The target is ribosome-binding factor A from Myxococcota, a bacterial protein that helps the small ribosomal subunit mature. Its site combines a helix, which carries hydrophobic side chains among charged ones, with neighbouring strands and loops. The binder was an 82-residue minibinder that met this site with two helices. All structures and binding outcomes here are model predictions, and none was measured experimentally.

Target sequence: MGASGAGRDKRIAERIRADVMDLLLRGAIRDPDVQGAVVSAVDVTNDLSVARVWLRALEGDVDAARRKRLVSAMKRAGGFIRRELGRTLQVRRVPELRFEWDEGADRAARVEALLDEIAIEQRARKEDGQS

Starting binder sequence: SLEIIKKILDFIIDFLIKILEELVKIYKYLEKEEEEGGEGGEEKKEIVKKIINAVSVIIYYLIYLLKKLENIEDEIERAANQ

Co-folded model of the target and the binder:
């Protein structure tokens, strides 16, 4: 197909995100510390040698210890995950997986919570005045 | 270097979130003042709300840029190891 490298990178990144998410949802990764893990995004280098897998937790606000356990568990499962990706990806070589906590998602969630505070208060105020 | 730029972006993002927190407090204060019969509070609230929205957009953009910068760093690291 004639897609540019950037377009192919995005397709492969989304495929990895979906496949890793599928492994998590099916319970294929046996380490209990991956329970509740969510893949928020995947970024792949242009030559497809490295894939950065951004992680967060389903339950939302988790402490630093839980974050470390989740990332460590995903790293321990990295070989298994990479092998499973080899079965589903149509590439010559499966990227090296790098798992990291998605701090950007935490920051975005904080901003959204702050905006909700003023939106929620505005909605409540309108309801009181319209009895 | 990219490390320094990343540290600066991290600081700026966290600083802007703290500013956003303070702006929300100001907005809530203006709402309370308006409930107590203060006039002109509605106009001030709208100005503060516009600033809150602008700061929020800037924060989202900087989060996006920081992620892109990390992708560029991965590319540079890969090239240096070849």
């Amino acid at each position: 197909m004639g897609a540019s490298g950037a377009g192919r990178d995005k397709r492969i990144a989304e495929r990895i995100r979906a496949d890793v998410m599928d492994l998590l949802l099916r319970g294929a990764i046996r380490d209990p510390d991956v329970q509740g893990a969510v893949v928020s995004a995947v970024d792949v280098t242009n030559d497809l040698s490295v894939a950065r897998v951004w992680l967060r937790a389903l339950e939302g606000d988790v402490d630093a210890a839980r974050r470390k356990r989740l990332v460590s568990a995903m790293k321990r499962a990295g070989g298994f995950i990479r092998r499973e990706l080899g079965r589903t990806l149509q590439v010559r070589r499966v990227p090296e997986l790098r798992f990291e906590w998605d701090e950007g998602a935490d920051r975005a969630a904080r901003v959204e919570a702050l905006l909700d505070e003023i939106a929620i208060e505005q909605r409540a105020r309108k309801e009181d005045g319209q009895s | 270097s990219l490390e320094i730029i990343k540290k600066i972006l991290d600081f700026i993002i966290d600083f802007l979130i703290k500013i956003l927190e303070e702006l929300v407090k100001i907005y809530k204060y203006l709402e309370k003042e308006e409930e107590e019969g203060g006039e002109g509070g509605e106009e001030k609230k709208e100005i503060v709300k516009k600033i809150i929205n602008a700061v929020s957009v800037i924060i989202y953009y900087l989060i996006y840029l920081l992620k892109k910068l990390e992708n560029i760093e991965d590319e540079i690291e890969r090239a240096a190891n070849q």

At the start, both binder helices lay along the target helix, covering its V111, L114, L115 and I118, with salt bridges to its R107, R110, E117 and R125. The binder's second helix continued across the target's W54, R52 and R98 to the loop around D47. Every substitution below was in the binder and was made on the baseline, meaning the best design up to that point.

## Variant 1: K49N+K67H

In the second helix, K49 hydrogen-bonded to target Q122, while K67 rested against target W54 and formed a salt bridge with D102. The variant came out level with the baseline in the prediction and was not kept. N49 only grazed the target. H67 stayed against W54 and traded the D102 bridge for a hydrogen bond to target D43, so losses and gains may have cancelled.

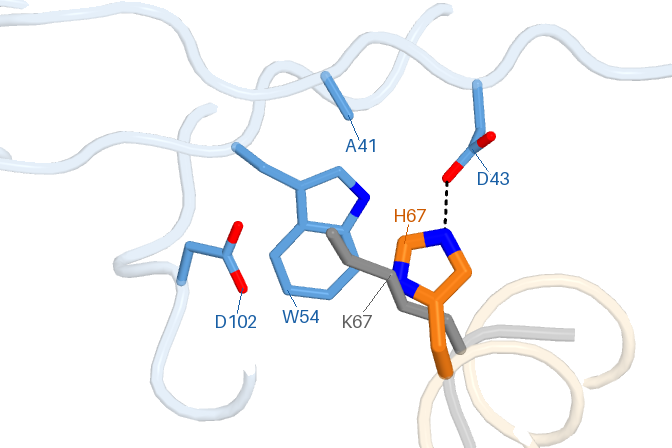
K67H beside target D43, W54 and D102, with the old side chain gray, the new one orange and target residues blue. In every panel, a dashed line is a polar contact in that particular model; the text goes by what most predictions agree on, which may be fewer bonds.

## Variant 2: K28N

K28, in the first helix, formed a salt bridge with target E117. Asparagine made no real difference to the prediction, and the baseline stood. N28 hydrogen-bonded to the same glutamate, suggesting that a neutral polar contact could serve as well as a charge pair.

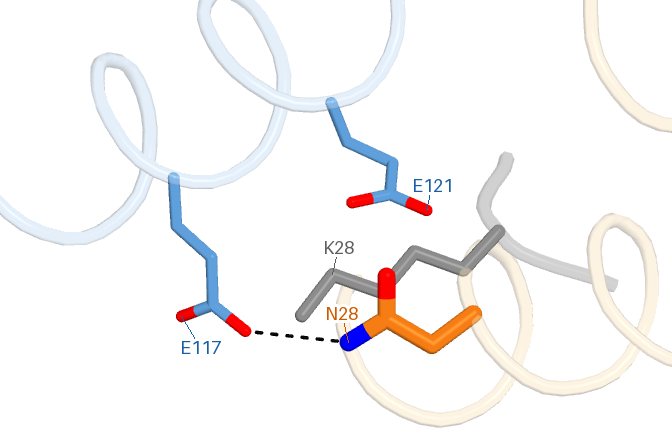
K28N with target E117 and E121.

## Variant 3: D10S+E34Y

These first-helix acids formed salt bridges near opposite ends of the target helix, D10 with R107 and E34 with R125. This pair came out far behind in the prediction and was dropped. The model could not place the binder reliably, leaving no new contacts to interpret. Losing both charge pairs may have loosened the helix, but neither substitution can be blamed individually.

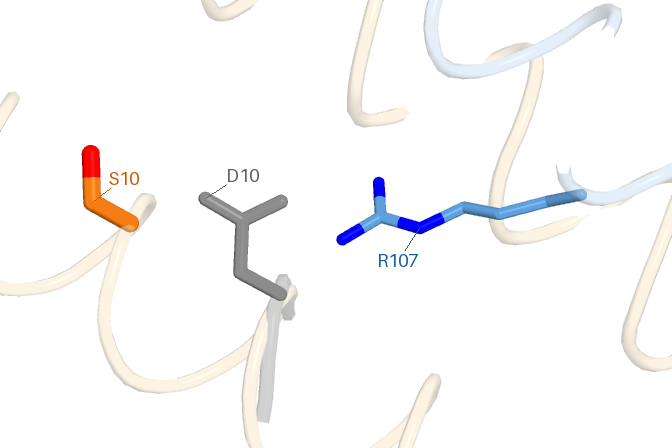
D10S near target R107, with the variant laid onto the earlier design's pose.

## Variant 4: I63P+N71W

In the second helix, I63 sat against target G104, R107 and A108, and N71 touched target D43. The prediction put the variant far behind, with no dependable binding position, and it was discarded. Proline lacks the backbone hydrogen a helix needs, and tryptophan might have crowded the target strand. Either could have been responsible.

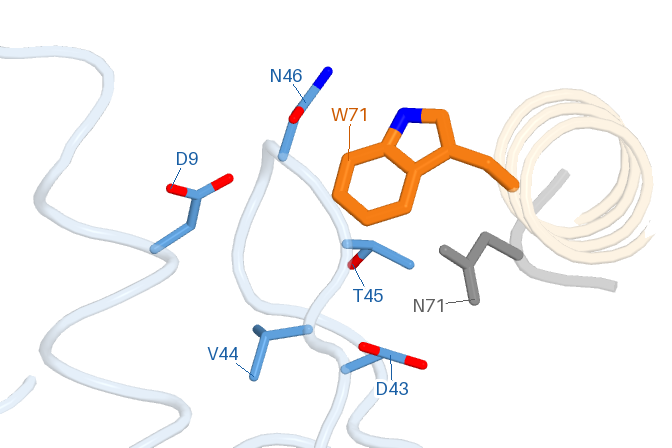
N71W near target D43, V44, T45 and N46.

## Variant 5: K67R

K67 lay against target W54 and paired with D102. With arginine there, the design came out ahead in the prediction and became the baseline. R67 kept both contacts and added a salt bridge to target D43. Its broad guanidinium group probably suited this spot because it can engage acids while lying against an aromatic ring. The gain came despite lost contacts from binder Y27 to target Q122 and binder E35 to target R125.

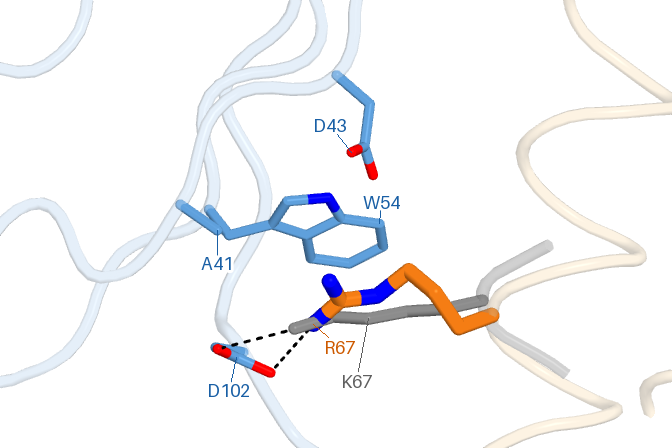
K67R with target A41, D43, W54 and D102.

## Variant 6: E42K

E42, in the second helix, had no lasting contact with the target. Reversing its charge left the prediction essentially unchanged, and the substitution was not retained. K42 made no steady contact either, which probably explains the indifference.

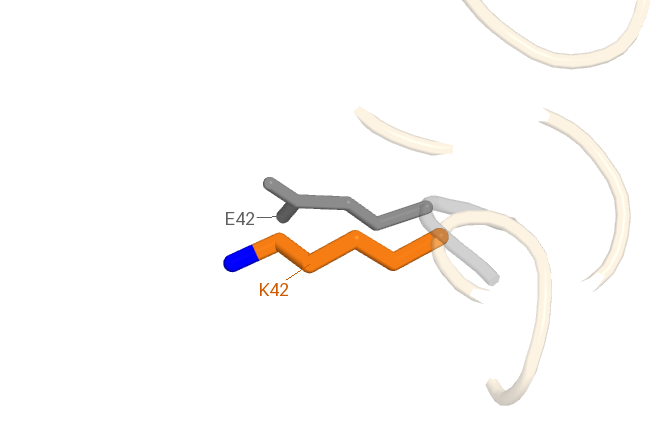
E42K, with no target residue close enough to be drawn.

## Variant 7: E3K+R78Y

E3, at the start of the first helix, made no steady target contact, while R78, near the end of the second, formed a salt bridge with target D47. The result was a predicted tie, so the baseline stayed. K3 remained out of contact, and Y78 settled against target S49 and V50. The ring's packing may have roughly compensated for the lost charge pair.

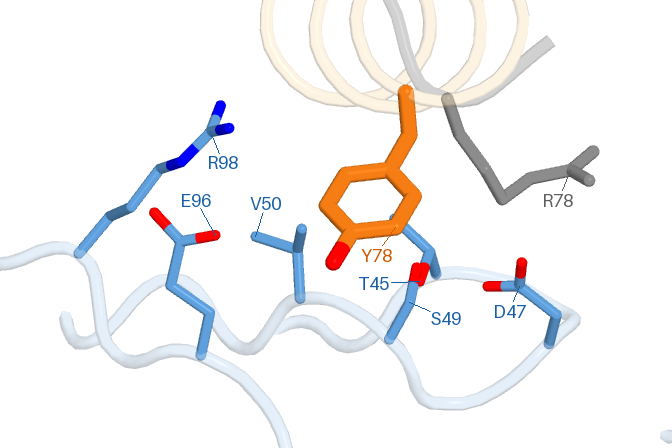
R78Y with target D47, S49, V50, E96 and R98.

## Variant 8: E21M+I52V

E21, in the first helix, touched target L114 and formed a salt bridge with R110. I52, in the second, lay against target I118. Neither ahead nor behind in the prediction, the variant was set aside. M21 kept only L114, V52 still reached I118, and binder I17 gained contact with target V111. Continued hydrophobic coverage may have made the R110 bridge dispensable.

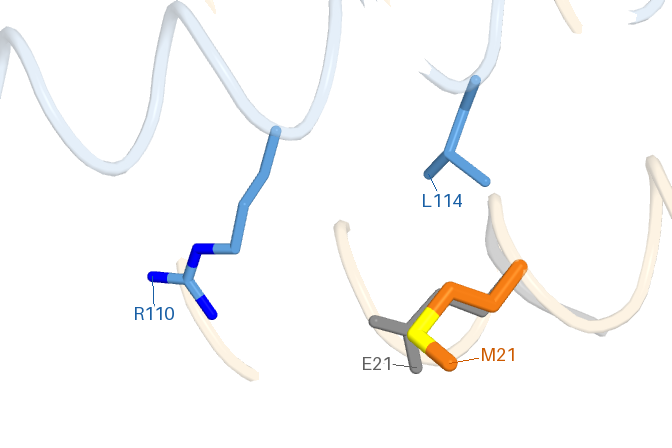
E21M with target R110 and L114.

## Variant 9: K45R+E77D

In the second helix, K45 had no steady target contact in this baseline, and E77 paired with target R98. The prediction placed the variant alongside the baseline, which remained. R45 approached the like-charged target R125, and the shorter D77 scarcely reached R98. Both changes look unfavorable, so the contacts do not explain the tie.

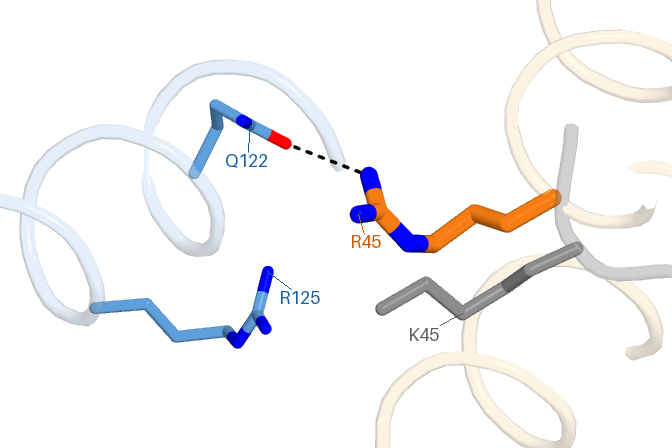
K45R with target Q122 and R125.

## Variant 10: L20W+Y60A

From opposite binder helices, L20 contacted target V111 and L114, and Y60 contacted target A108 and V111. Here the design fell far behind in the prediction and was not kept. No trustworthy pose emerged. Tryptophan may have overfilled one side of this hydrophobic patch while alanine left the other uncovered, though their effects cannot be separated.

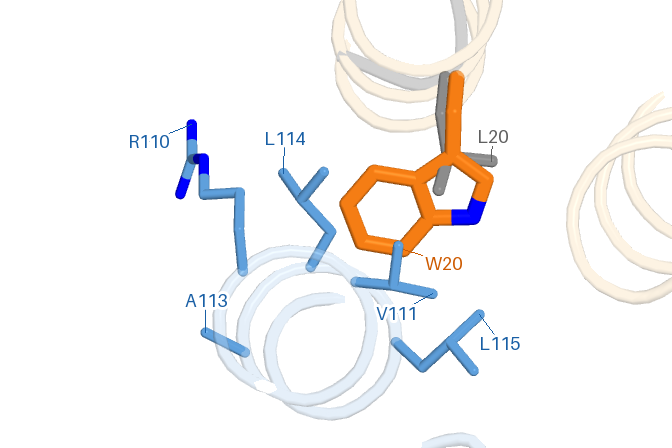
L20W near target R110, V111, L114 and L115, with the variant laid onto the earlier design's pose.

## Variant 11: R78Y+A79H

Near the end of the second helix, R78 paired with target D47, while A79 made no steady contact. Together the substitutions came out ahead in the prediction, giving a new baseline. Y78 lay against target S49, V50 and E96 and hydrogen-bonded to R93, while H79 hydrogen-bonded to D47. Binder N71 gained a hydrogen bond to the backbone of target V44, although R67 lost its bridge to target D102.

R78Y had only tied in variant 7, so histidine may have helped by taking over D47 as tyrosine moved to other partners. A79H was never tried alone, however, and the credit belongs to the pair.

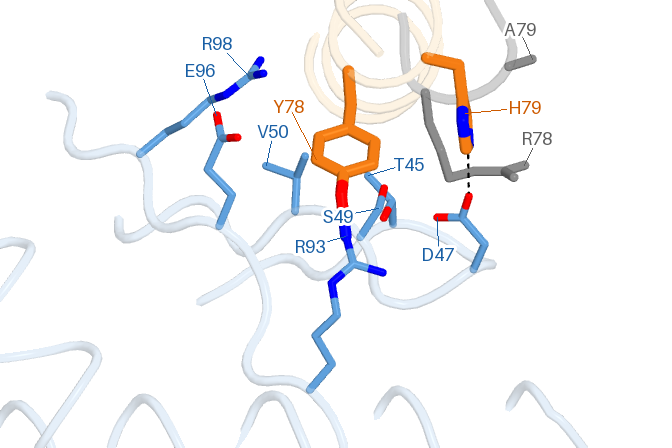
R78Y+A79H with target D47, S49, V50, R93 and E96.

## Variant 12: D10E+E35K

In the first helix, D10 formed a salt bridge with target R107, and E35 by now had no steady partner. The prediction showed no meaningful change, and the baseline held. E10 touched R107 without the bridge, and K35 stayed out of contact. That bridge therefore seemed nonessential, perhaps because binder D14 also paired with R107.

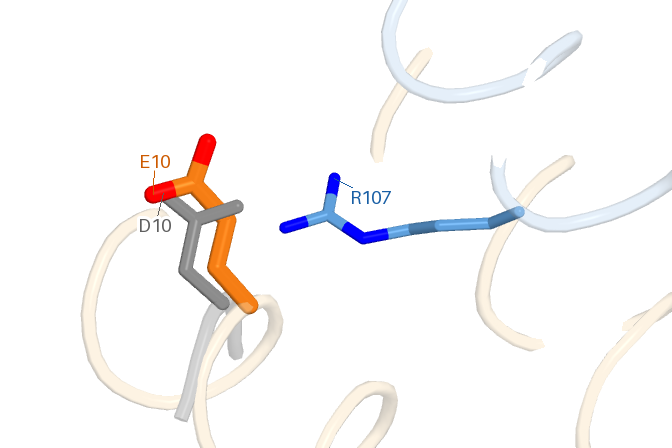
D10E with target R107.

## Variant 13: K28L+K45R

K28, in the first helix, paired with target E117 and touched E121, while K45, in the second, now sat near target R125. This combination drew level in the prediction and was not adopted. L28 kept only the E121 contact, and R45 preserved the like-charge approach. As in variant 2, position 28 appeared not to need a positive charge.

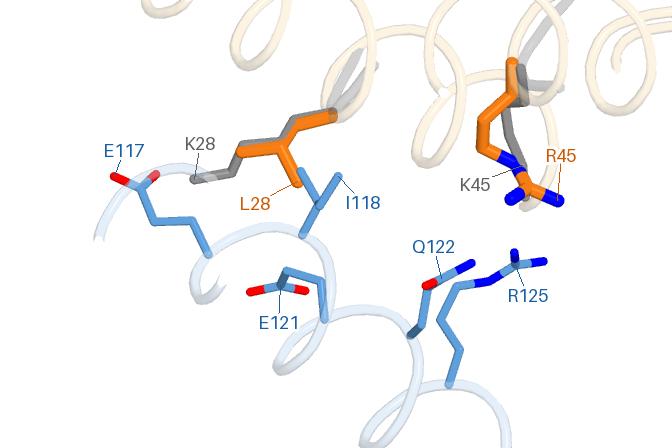
K28L+K45R with target E117, I118, E121, Q122 and R125.

## Variant 14: K45R+V57A

Both positions lay in the second helix, K45 near target R125 and V57 without a steady target contact. The prediction did not separate the variant from the baseline, which was retained. R45 still faced R125 and A57 made no lasting contact, so the interface had probably changed little.

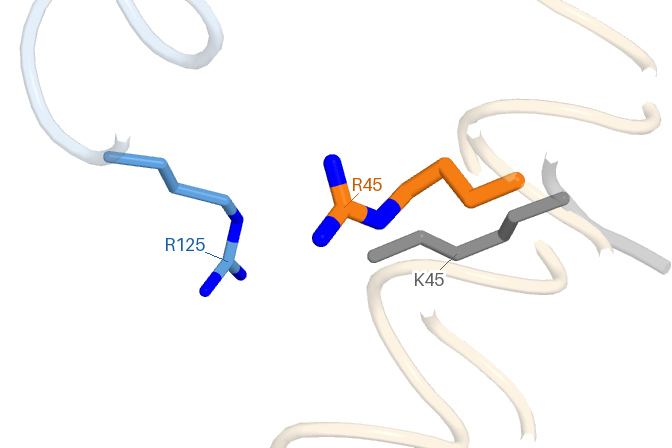
K45R with target R125.

## Variant 15: E21T+R67L

E21, in the first helix, contacted target R110 and L114. R67, in the second, paired with target D43 and lay against W54. The variant came out behind in the prediction and was dropped. T21 kept L114 and L67 kept W54, but both salt bridges vanished, as did binder I63's contact with target A108. Since variant 8 had tolerated losing the R110 bridge, R67L is the likelier cause, though it was not isolated.

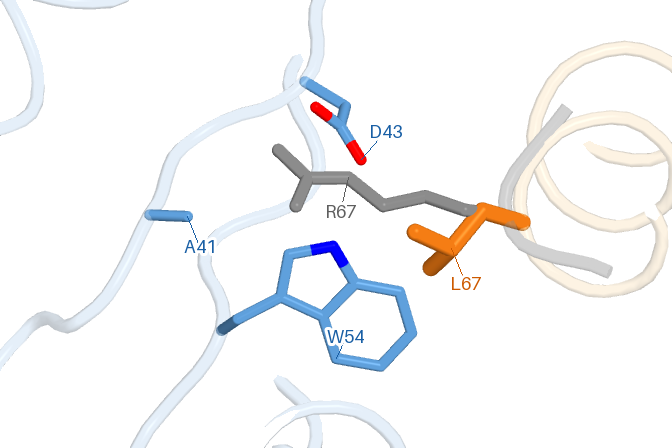
R67L with target A41, D43 and W54.

## Variant 16: R67M+E70D

R67 and E70, a turn apart in the second helix, both touched target W54, and R67 also paired with D43. Replacing them put the design behind in the prediction, so the baseline stayed. M67 touched D43 without a charge to offer, D70 shifted to target R52, and binder N71 lost its hydrogen bond to the target backbone. Uncovering W54 and losing the D43 bridge could both have contributed.

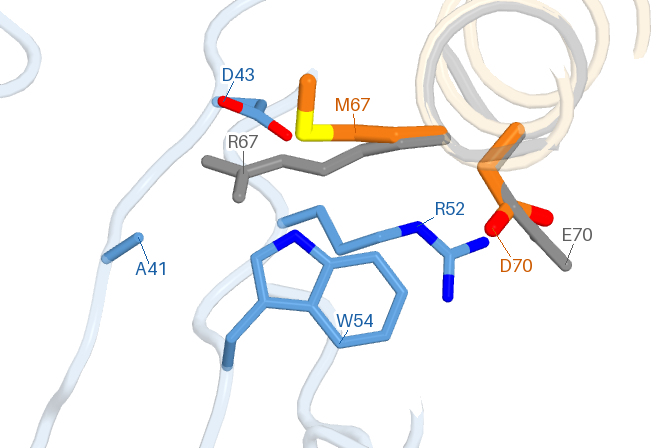
R67M+E70D with target A41, D43, R52 and W54.

## Variant 17: Y78N

Y78, near the binder's end, lay against target S49, V50 and E96 and hydrogen-bonded to R93. In the prediction asparagine came out behind, and tyrosine was retained. N78 hydrogen-bonded to target D47 and S49 but gave up the ring's packing and its reach to R93. Binder H79 and N71 also lost their hydrogen bonds to the target. This single substitution suggests that the position needed a large side chain, both for its own contacts and to seat its neighbours.

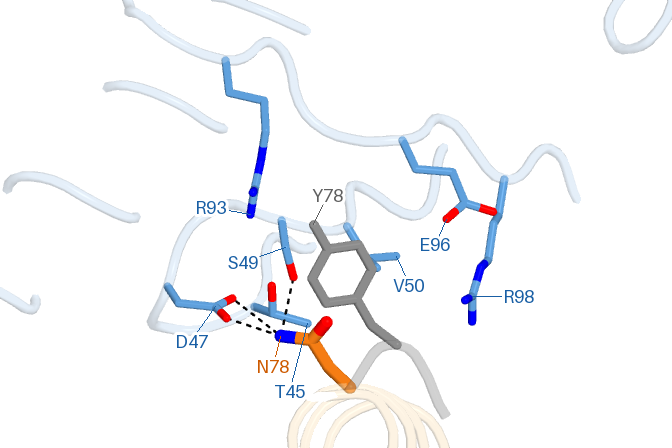
Y78N with target D47, S49, V50, R93 and E96.

## Variant 18: V24M+K45Q

V24, in the first helix, touched target L114, E117 and I118, and K45, in the second, sat near target R125. The two designs finished about even in the prediction, and the baseline stood. M24 still covered L114 and I118, while Q45 only brushed R125. Removing the like-charge approach brought no evident benefit, perhaps because the repulsion was weak.

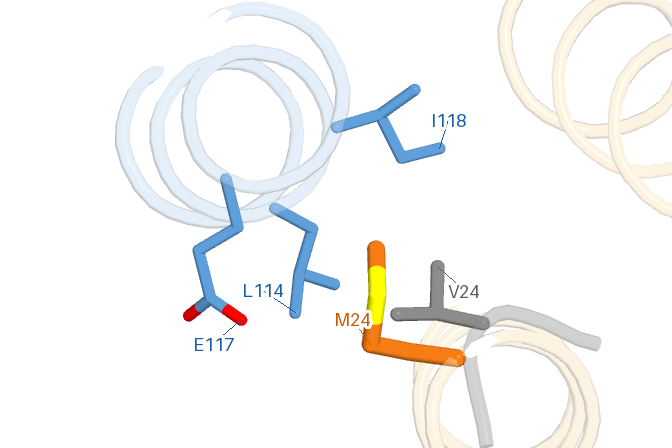
V24M with target L114, E117 and I118.

## The final design and what the target favors

The best design was variant 11, carrying K67R+R78Y+A79H. It came out far ahead of the start in the prediction, with a confidently modelled interface.

Final binder sequence: SLEIIKKILDFIIDFLIKILEELVKIYKYLEKEEEEGGEGGEEKKEIVKKIINAVSVIIYYLIYLLRKLENIEDEIEYHANQ

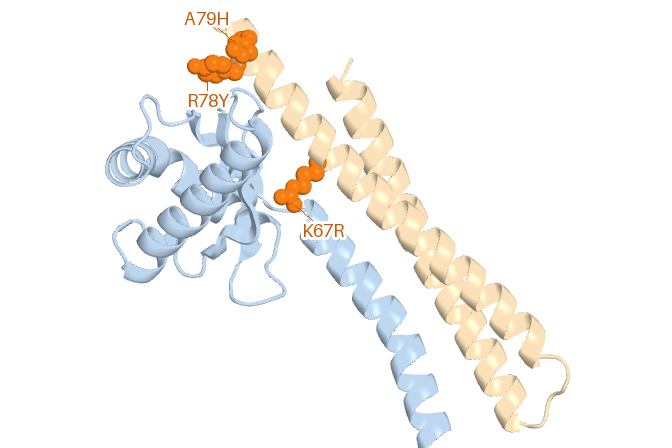
The whole final complex, with the target pale blue, the binder pale orange and side chains that differ from the start as orange spheres.

Along the target helix, the predictions favor keeping binder L20, V24, I52, I59, Y60 and I63 over the hydrophobic stripe from target A108 to I118. Modest hydrophobic swaps at binder 24 and 52 were tolerated. Binder acids D10, D14 and E34 flanked this stripe, pairing with target R107 and R125, while the charges at binder 21, 28 and 45 appeared replaceable.

The predicted gains came at the target's strands and loops. There the predictions favor arginine at binder 67, against target D43 and W54, and tyrosine at 78, between target S49, V50, R93 and E96, accompanied by histidine at 79 for target D47. Binder E70 against target W54, N71 at the V44 backbone and D74 between R52 and R98 completed this surface.

The predictions argue against a small polar residue at binder 78 and, less directly, a nonpolar one at 67. The largest predicted losses came from paired substitutions, so their warnings apply jointly: avoid proline at 63 with added bulk at 71, enlarging 20 while shrinking 60, and removing the acids at 10 and 34 together.